Side-chain substitutions in a nanobody designed against a ribonuclease P protein

The target is the ribonuclease P protein component from Planctomycetota: MNNVDLSERFPKEHRLRKIPGFIRVYQHRCSVSDRLVILYGCRNEAGISRLGLSVSRKVGNAVVRNRWKRLLREAFRLSNQKLPVAIDLVVIPKRGGQPCLASLVNSLGSLSWELDRRLRKKIQGR

The starting nanobody is: QVQLVESGGGLVQAEGSLRLSCLVSGDDISKYSMGWYRQAPGKQREFVARINVIDSAAYADSVRGRFTISKDNSKKTLYLQMGSLQPEDTAVYYCRLFTELSYWGQGTQVTVSS

Predicted structure:
């Protein structure tokens, strides 16, 4: 939980378990996108936001895919204080995107808040 | 040195109310999200509520509509207003500050009698 050197790794508590975590997120059918990524999301009971990455081989070779993963994890880490609380996110990079840290911070910020707005509507409609 | 001190716990009757406070020293809480967790005897610590730096909040399903989290940055204090309390809310309540090192308070006991 407490990790003095967070710059060297993506903390486990912020990692979304691939299965069943991704399945649960997809089953909520709540997604938004921009030119760089598609975001799926749902509320969680853990009280921390968690990130899952689904990076297709269609996006590029291993070097390209690993760059996407590194940038997204860093963007999430830098944004976490301002992102919606207690939300599980699955991020899917789009083919042909030209990611940089600043653009992914912007995408995560704007897309996650639109997701949050939609998720709050679903809770109220229950 | 960052320190979190919870207060406001105690014994209360079912359907009653309490307001918990968490005073933070050693840092500027306006920069960080904060939250409340609780642990009942024999159970794991569970999430109760969280508020981020722009005052957006989320709640565990079990407390939604009954509890309200708020933060007063000038007083360096996090609050939890608890209403419609039930015996199942009996627990030690912990304040958490979400820095890269994540700090916890020592907890305050809330006991709800039937």
């Amino acid at each position: 939980m407490n990790n003095v050197d967070l710059s060297e790794r993506f903390p486990k508590e912020h990692r979304l378990r691939k299965i069943p975590g991704f399945i649960r997120v997809y089953q909520h059918r709540c997604s938004v996108s921009d030119r760089l990524v598609i975001l799926y999301g749902c509320r969680n009971e853990a009280g921390i936001s968690r990130l899952g990455l689904s990076v297709s081989r269609k996006v590029g070779n291993a070097v390209v895919r690993n760059r996407w993963k590194r940038l997204l994890r860093e963007a999430f880490r830098l944004s976490n204080q301002k992102l919606p609380v207690a939300i599980d996110l699955v991020v899917i990079p789009k083919r042909g995107g030209q990611p940089c840290l600043a653009s992914l911070v912007n995408s995560l910020g704007s897309l996650s808040w639109e997701l949050d707005r939609r998720l709050r509507k679903k809770i109220q409609g229950r | 040195q960052v320190q979190l001190v919870e207060s406001g716990g105690g014994l209360v009757q079912a359907e009653g109310s309490l307001r918990l406070s968490c005073l933070v020293s050693g840092d500027d809480i306006s920069k960080y999200s904060m939250g409340w967790y609780r642990q009942a005897p024999g159970k794991q610590r569970e999430f109760v509520a969280r508020i981020n730096v722009i005052d957006s909040a989320a709640y565990a399903d079990s407390v939604r509509g009954r509890f309200t989290i708020s933060k007063d940055n000038s007083k360096k204090t996090l609050y939890l207003q608890m209403g419609s309390l039930q015996p199942e809310d009996t627990a030690v309540y912990y304040c958490r500050l979400f820095t890269e090192l994540s700090y916890w308070g020592q907890g305050t006991q809330v006991t709800v009698s039937s």

Both chains are numbered sequentially, with no antibody numbering scheme. The site combines the target's helical residues Q81, K82, W113 and R120 with its loops at E45–I48 and L83–A86 and its N-terminal region. The nanobody meets this surface with its three CDR loops and part of its framework. Every structure and effect reported here is computed rather than measured. Substitutions are in the binder, and each variant is built on and compared with the running best, initially the starting design.

V53D is expected to be a much weaker binder. V53, in CDR2, packs against target Q81 and K82, whereas the aspartate variant cannot be placed reliably. Despite the nearby lysine, this spot probably suits a nonpolar group better than a carboxylate, which is costly to strip of water.

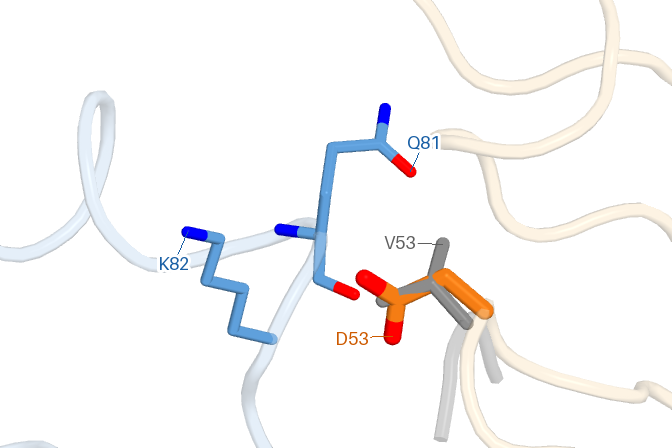
V53D beside target Q81 and K82, with the old side chain gray, the new one orange and target residues blue. These views use one predicted model apiece and draw its polar contacts as dashes; the description keeps to bonds found in a majority of the models.

With F98N in CDR3, predicted affinity falls sharply. F98 hydrogen-bonds to target Q81 through its backbone, and the variant has no dependable pose. Asparagine retains those backbone atoms, so the ring may be needed to fill space or hold the loop in place.

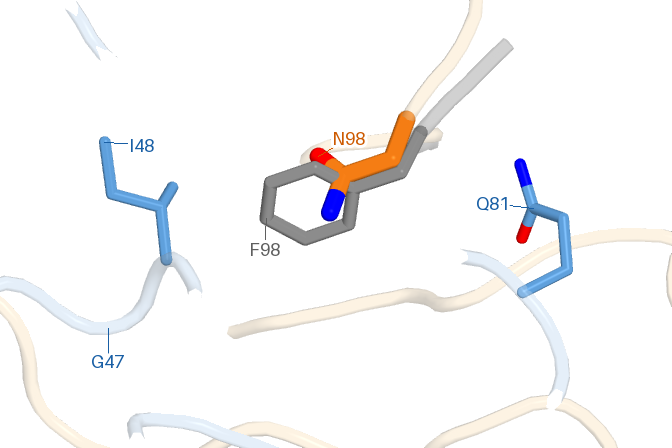
F98N overlaid on the earlier pose, with target G47, I48 and Q81.

A57D+E100Q+S102L leaves predicted affinity about level and is not kept. In CDR2, D57 preserves the backbone hydrogen bond to target R120 and adds a salt bridge to it. In CDR3, Q100 gives up the salt bridge to target R77, while L102 gains packing and a backbone hydrogen bond with target D5. Gains and losses may cancel.

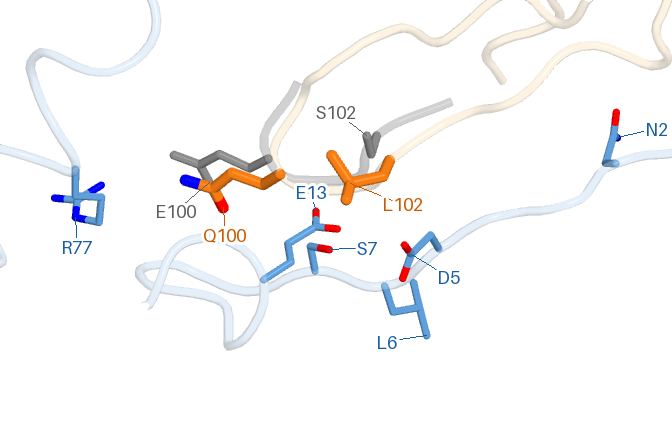
S102L and E100Q, with target residues including D5, E13 and R77.

S56G is computed to be unfavorable. The CDR2 serine rests against target W113 and hydrogen-bonds to R120; with glycine, the binding position becomes uncertain. Removing the hydroxyl and loosening the backbone could both contribute.

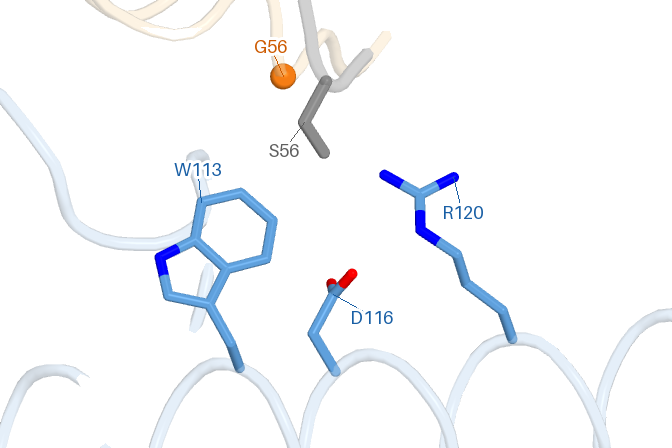
S56G with target W113, D116 and R120.

Predicted affinity rises with I54L, which becomes the running best. This CDR2 isoleucine packs on target W113, while leucine only grazes W113 and K82. The contacts do not explain the gain, although moving the branch away from the backbone may ease the loop's fit.

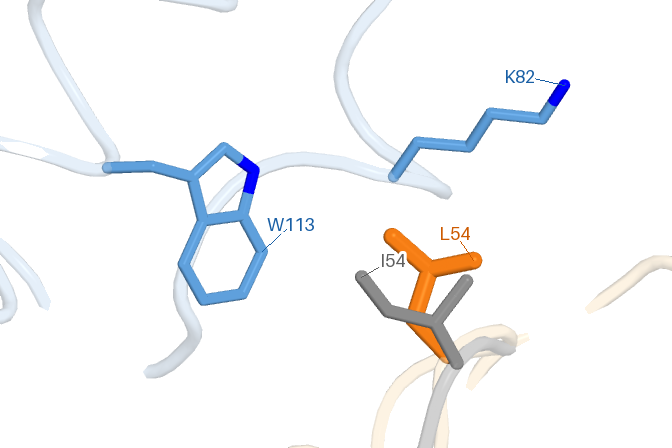
I54L with target K82 and W113.

Y32T, in CDR1, is computed to be strongly unfavorable. The tyrosine lies against target Q81, and no convincing complex emerges with threonine. In this background, the shorter side chain may leave Q81 poorly covered.

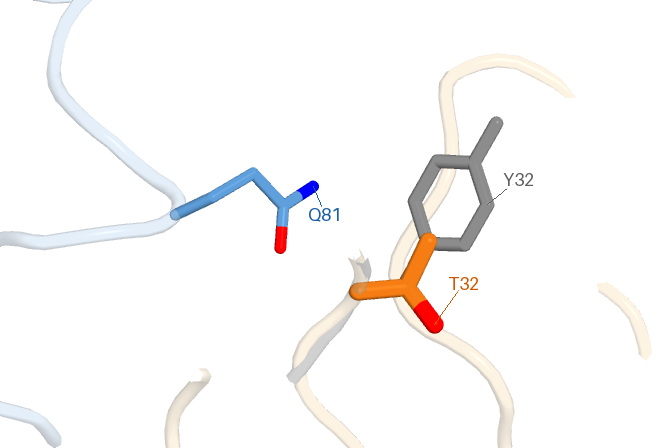
Y32T overlaid on the earlier pose, with target Q81.

A57P brings a large fall in predicted affinity. The alanine backbone hydrogen-bonds to target R120, but the proline variant lacks a reliable pose. Its ring may restrict CDR2 to a shape unsuited to that bond.

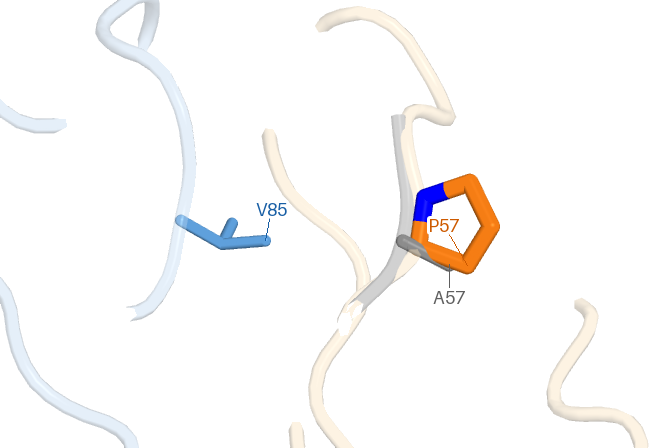
A57P overlaid on the earlier pose, with target V85.

I51L+E100I+S102F is expected to be a far weaker binder. Beforehand, I51 in CDR2 brushes target V85, E100 pairs with R77 and S102 skims E13. The variant cannot be positioned with confidence. Added hydrophobic bulk may suit the charged patch poorly, but no substitution can be singled out.

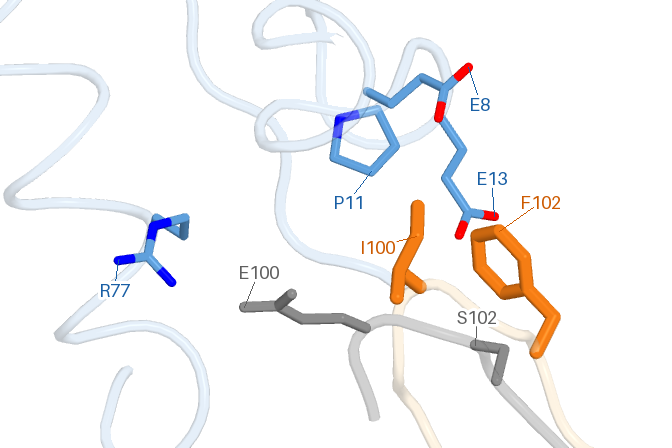
E100I and S102F overlaid on the earlier pose, with target E8, P11, E13 and R77.

E100R is computed to be roughly neutral and is not retained. The salt bridge to target R77 disappears, and the arginine finds no lasting partner. Tolerance of a charge reversal suggests that this bridge contributes little.

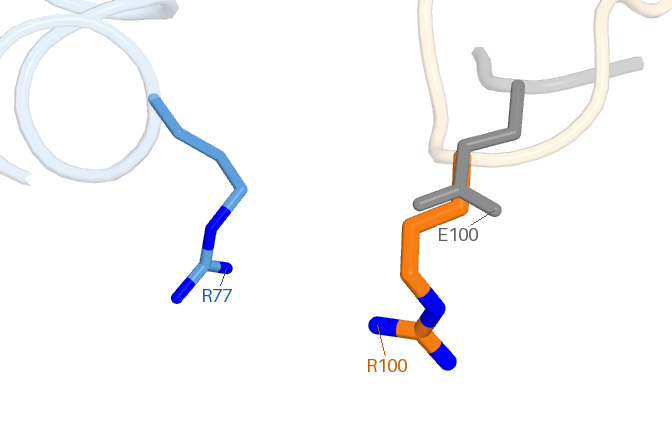
E100R with target R77.

For K31Y in CDR1, predicted affinity drops steeply. The lysine makes only marginal contact with target Q81, yet the variant has no well-defined pose. So slight a contact does not account for the loss.

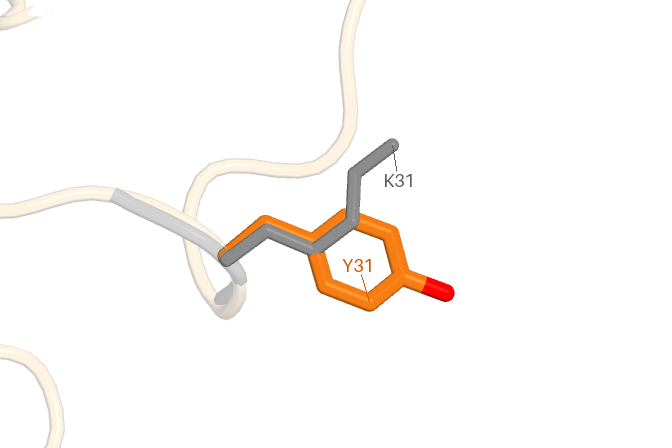
K31Y overlaid on the earlier pose, with no target residue near enough to be drawn.

N52F is computed to be highly unfavorable. N52, in CDR2, hydrogen-bonds to the backbone of target L83 and packs on V85. Phenylalanine cannot supply that bond and is probably too large for the space, consistent with the variant's uncertain placement.

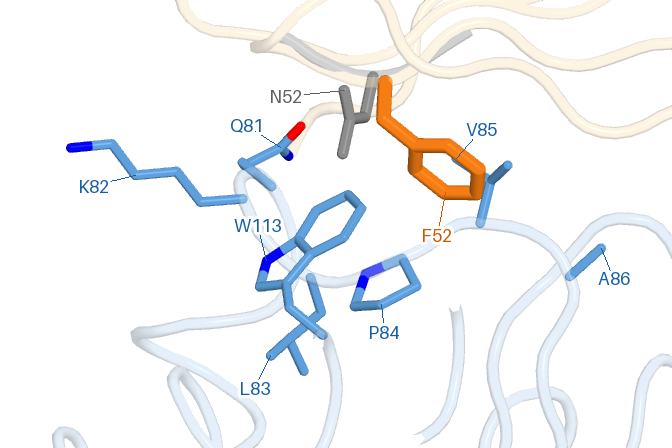
N52F overlaid on the earlier pose, with target Q81 through A86 and W113.

Y32T+R96N+E100R is expected to be a stronger binder and becomes the running best, retaining I54L. T32 only brushes target Q81, and CDR3 loses the salt bridges from R96 to target E13 and from E100 to R77. The pose shifts: binder R50 trades its hydrogen bond to the target G47 backbone for packing on G47 and I48, and L54 settles against K82. Binder A58 and D61 stop packing on target V85 and E45, respectively.

Alone, Y32T is computed to be strongly unfavorable and E100R neutral, so context matters. Releasing the salt bridges may permit a fit that no longer needs the tyrosine, but R96N is never tested alone and cannot take the credit.

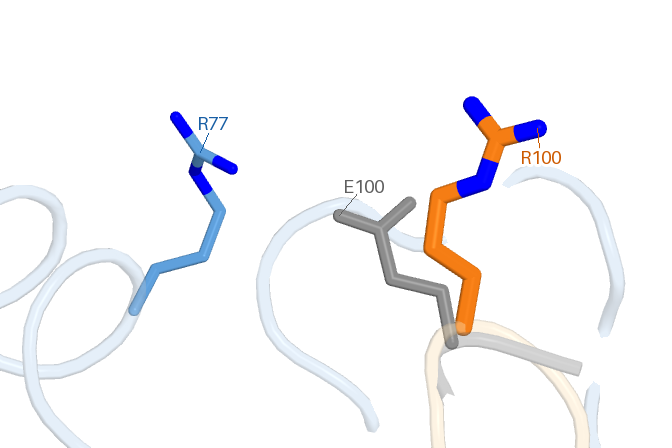
E100R, one of the three substitutions, with target R77.

L101Y makes little difference to predicted affinity and is not adopted. The CDR3 leucine packs on target L6, whereas tyrosine lightly touches E8. That hydrophobic contact appears replaceable.

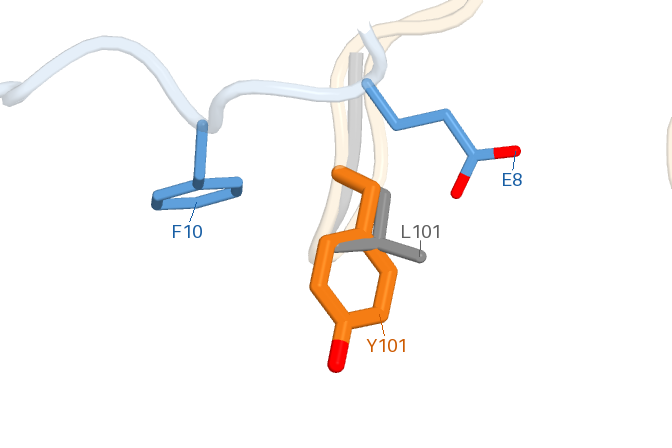
L101Y with target E8 and F10, the old binder overlaid on the new pose.

Predicted affinity falls markedly with K31L+T32R+I51F. K31 and T32 sit at the edge of target Q81, and I51 just reaches V85; the variant yields no trustworthy pose. The larger residues at 32 and 51 might disturb the loops, though the three effects cannot be separated.

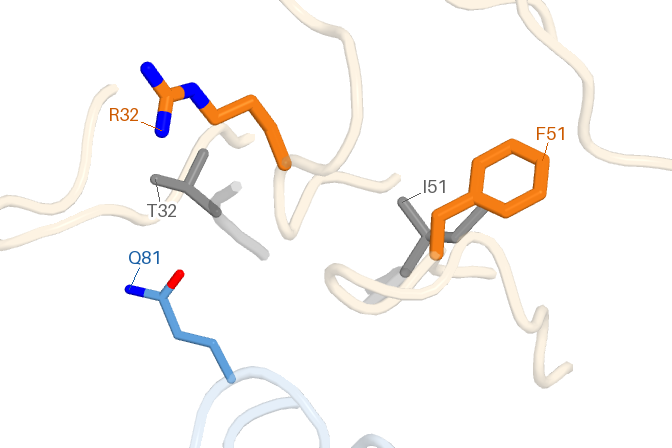
I51F and T32R with target Q81.

V53F+S56T+S102R is expected to bind much more weakly. V53 packs on target Q81 and K82 and shares a backbone hydrogen bond with Q81, S56 engages W113 and R120, and S102 skims N2–V4. With all three enlarged, no stable placement is found. Crowding at CDR2 is plausible but unproven.

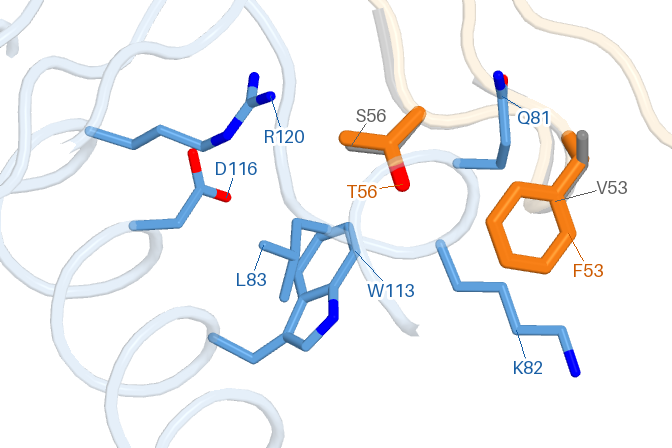
V53F and S56T overlaid on the earlier pose, with target residues including Q81, K82, W113 and R120.

A57V lowers predicted affinity. The backbone hydrogen bond to target R120 persists, so the contacts offer no clear cause. Because aspartate is tolerated here in combination and proline is not tolerated alone, constraint near the backbone seems a likelier problem than size.

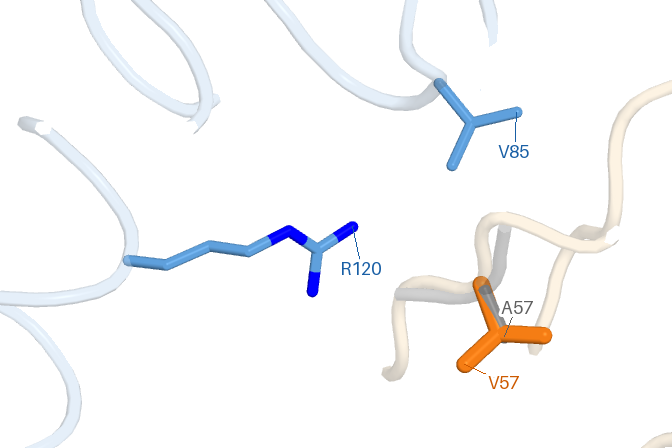
A57V with target V85 and R120.

N52Y+L54D+F98V is computed to be very unfavorable. It replaces the asparagine bonded to the target L83 backbone, the leucine against K82, and the phenylalanine that now packs on P11 and H14. The nanobody adopts a different pose: Y52 lies against target L78, L101, A102 and V105, D54 packs on target L101 and hydrogen-bonds to its backbone, and V98 grazes L78. These new contacts apparently fail to compensate for the old ones.

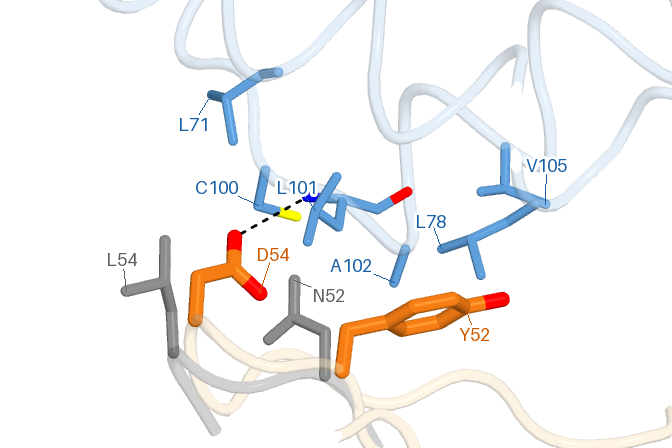
N52Y and L54D with target residues including L78, L101, A102 and V105, the old binder overlaid on the new pose.

The best design overall carries Y32T+I54L+R96N+E100R. It has a confidently modelled interface and is expected to be a much stronger binder than the starting nanobody.

Its sequence is: QVQLVESGGGLVQAEGSLRLSCLVSGDDISKTSMGWYRQAPGKQREFVARINVLDSAAYADSVRGRFTISKDNSKKTLYLQMGSLQPEDTAVYYCNLFTRLSYWGQGTQVTVSS

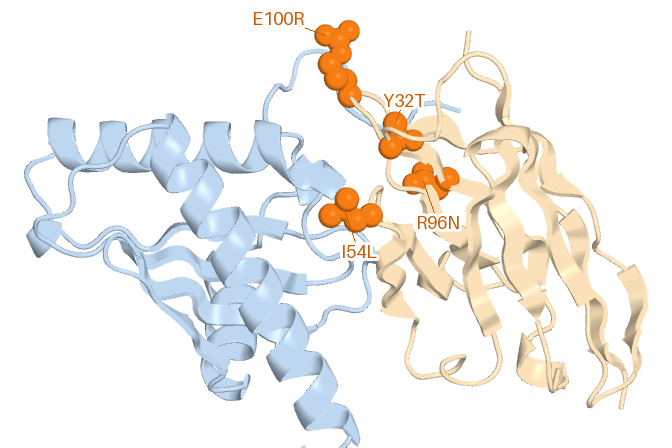
The final complex, with the target pale blue, the binder pale orange and side chains that differ from the start as orange spheres.

For this target, the predictions favor a closely fitted CDR2. Binder position 52 suits a small polar side chain that bonds to the target L83 backbone, 53 a compact hydrophobe against Q81 and K82, and 54 leucine over isoleucine. Serine at 56 serves target W113 and R120, and alanine at 57 supports a backbone bond to R120. In CDR3, an aromatic ring at 98 covers target P11 and H14, while the backbones of binder S33, V53 and F98 all hydrogen-bond to target Q81. Binder Y37, F47 and R50 hold the target's E45–I48 and V85–A86 loops, although these three are never varied.

The predictions disfavor bulk at binder position 52, a negative charge at 53, glycine at 56, proline or valine at 57, tyrosine at 31 and a small residue at 98. Positions 100 and 101 allow more freedom, and the salt bridges to target E13 and R77 appear dispensable. Threonine at 32 is favored only in company with the substitutions at 96 and 100, so these are best carried as a set.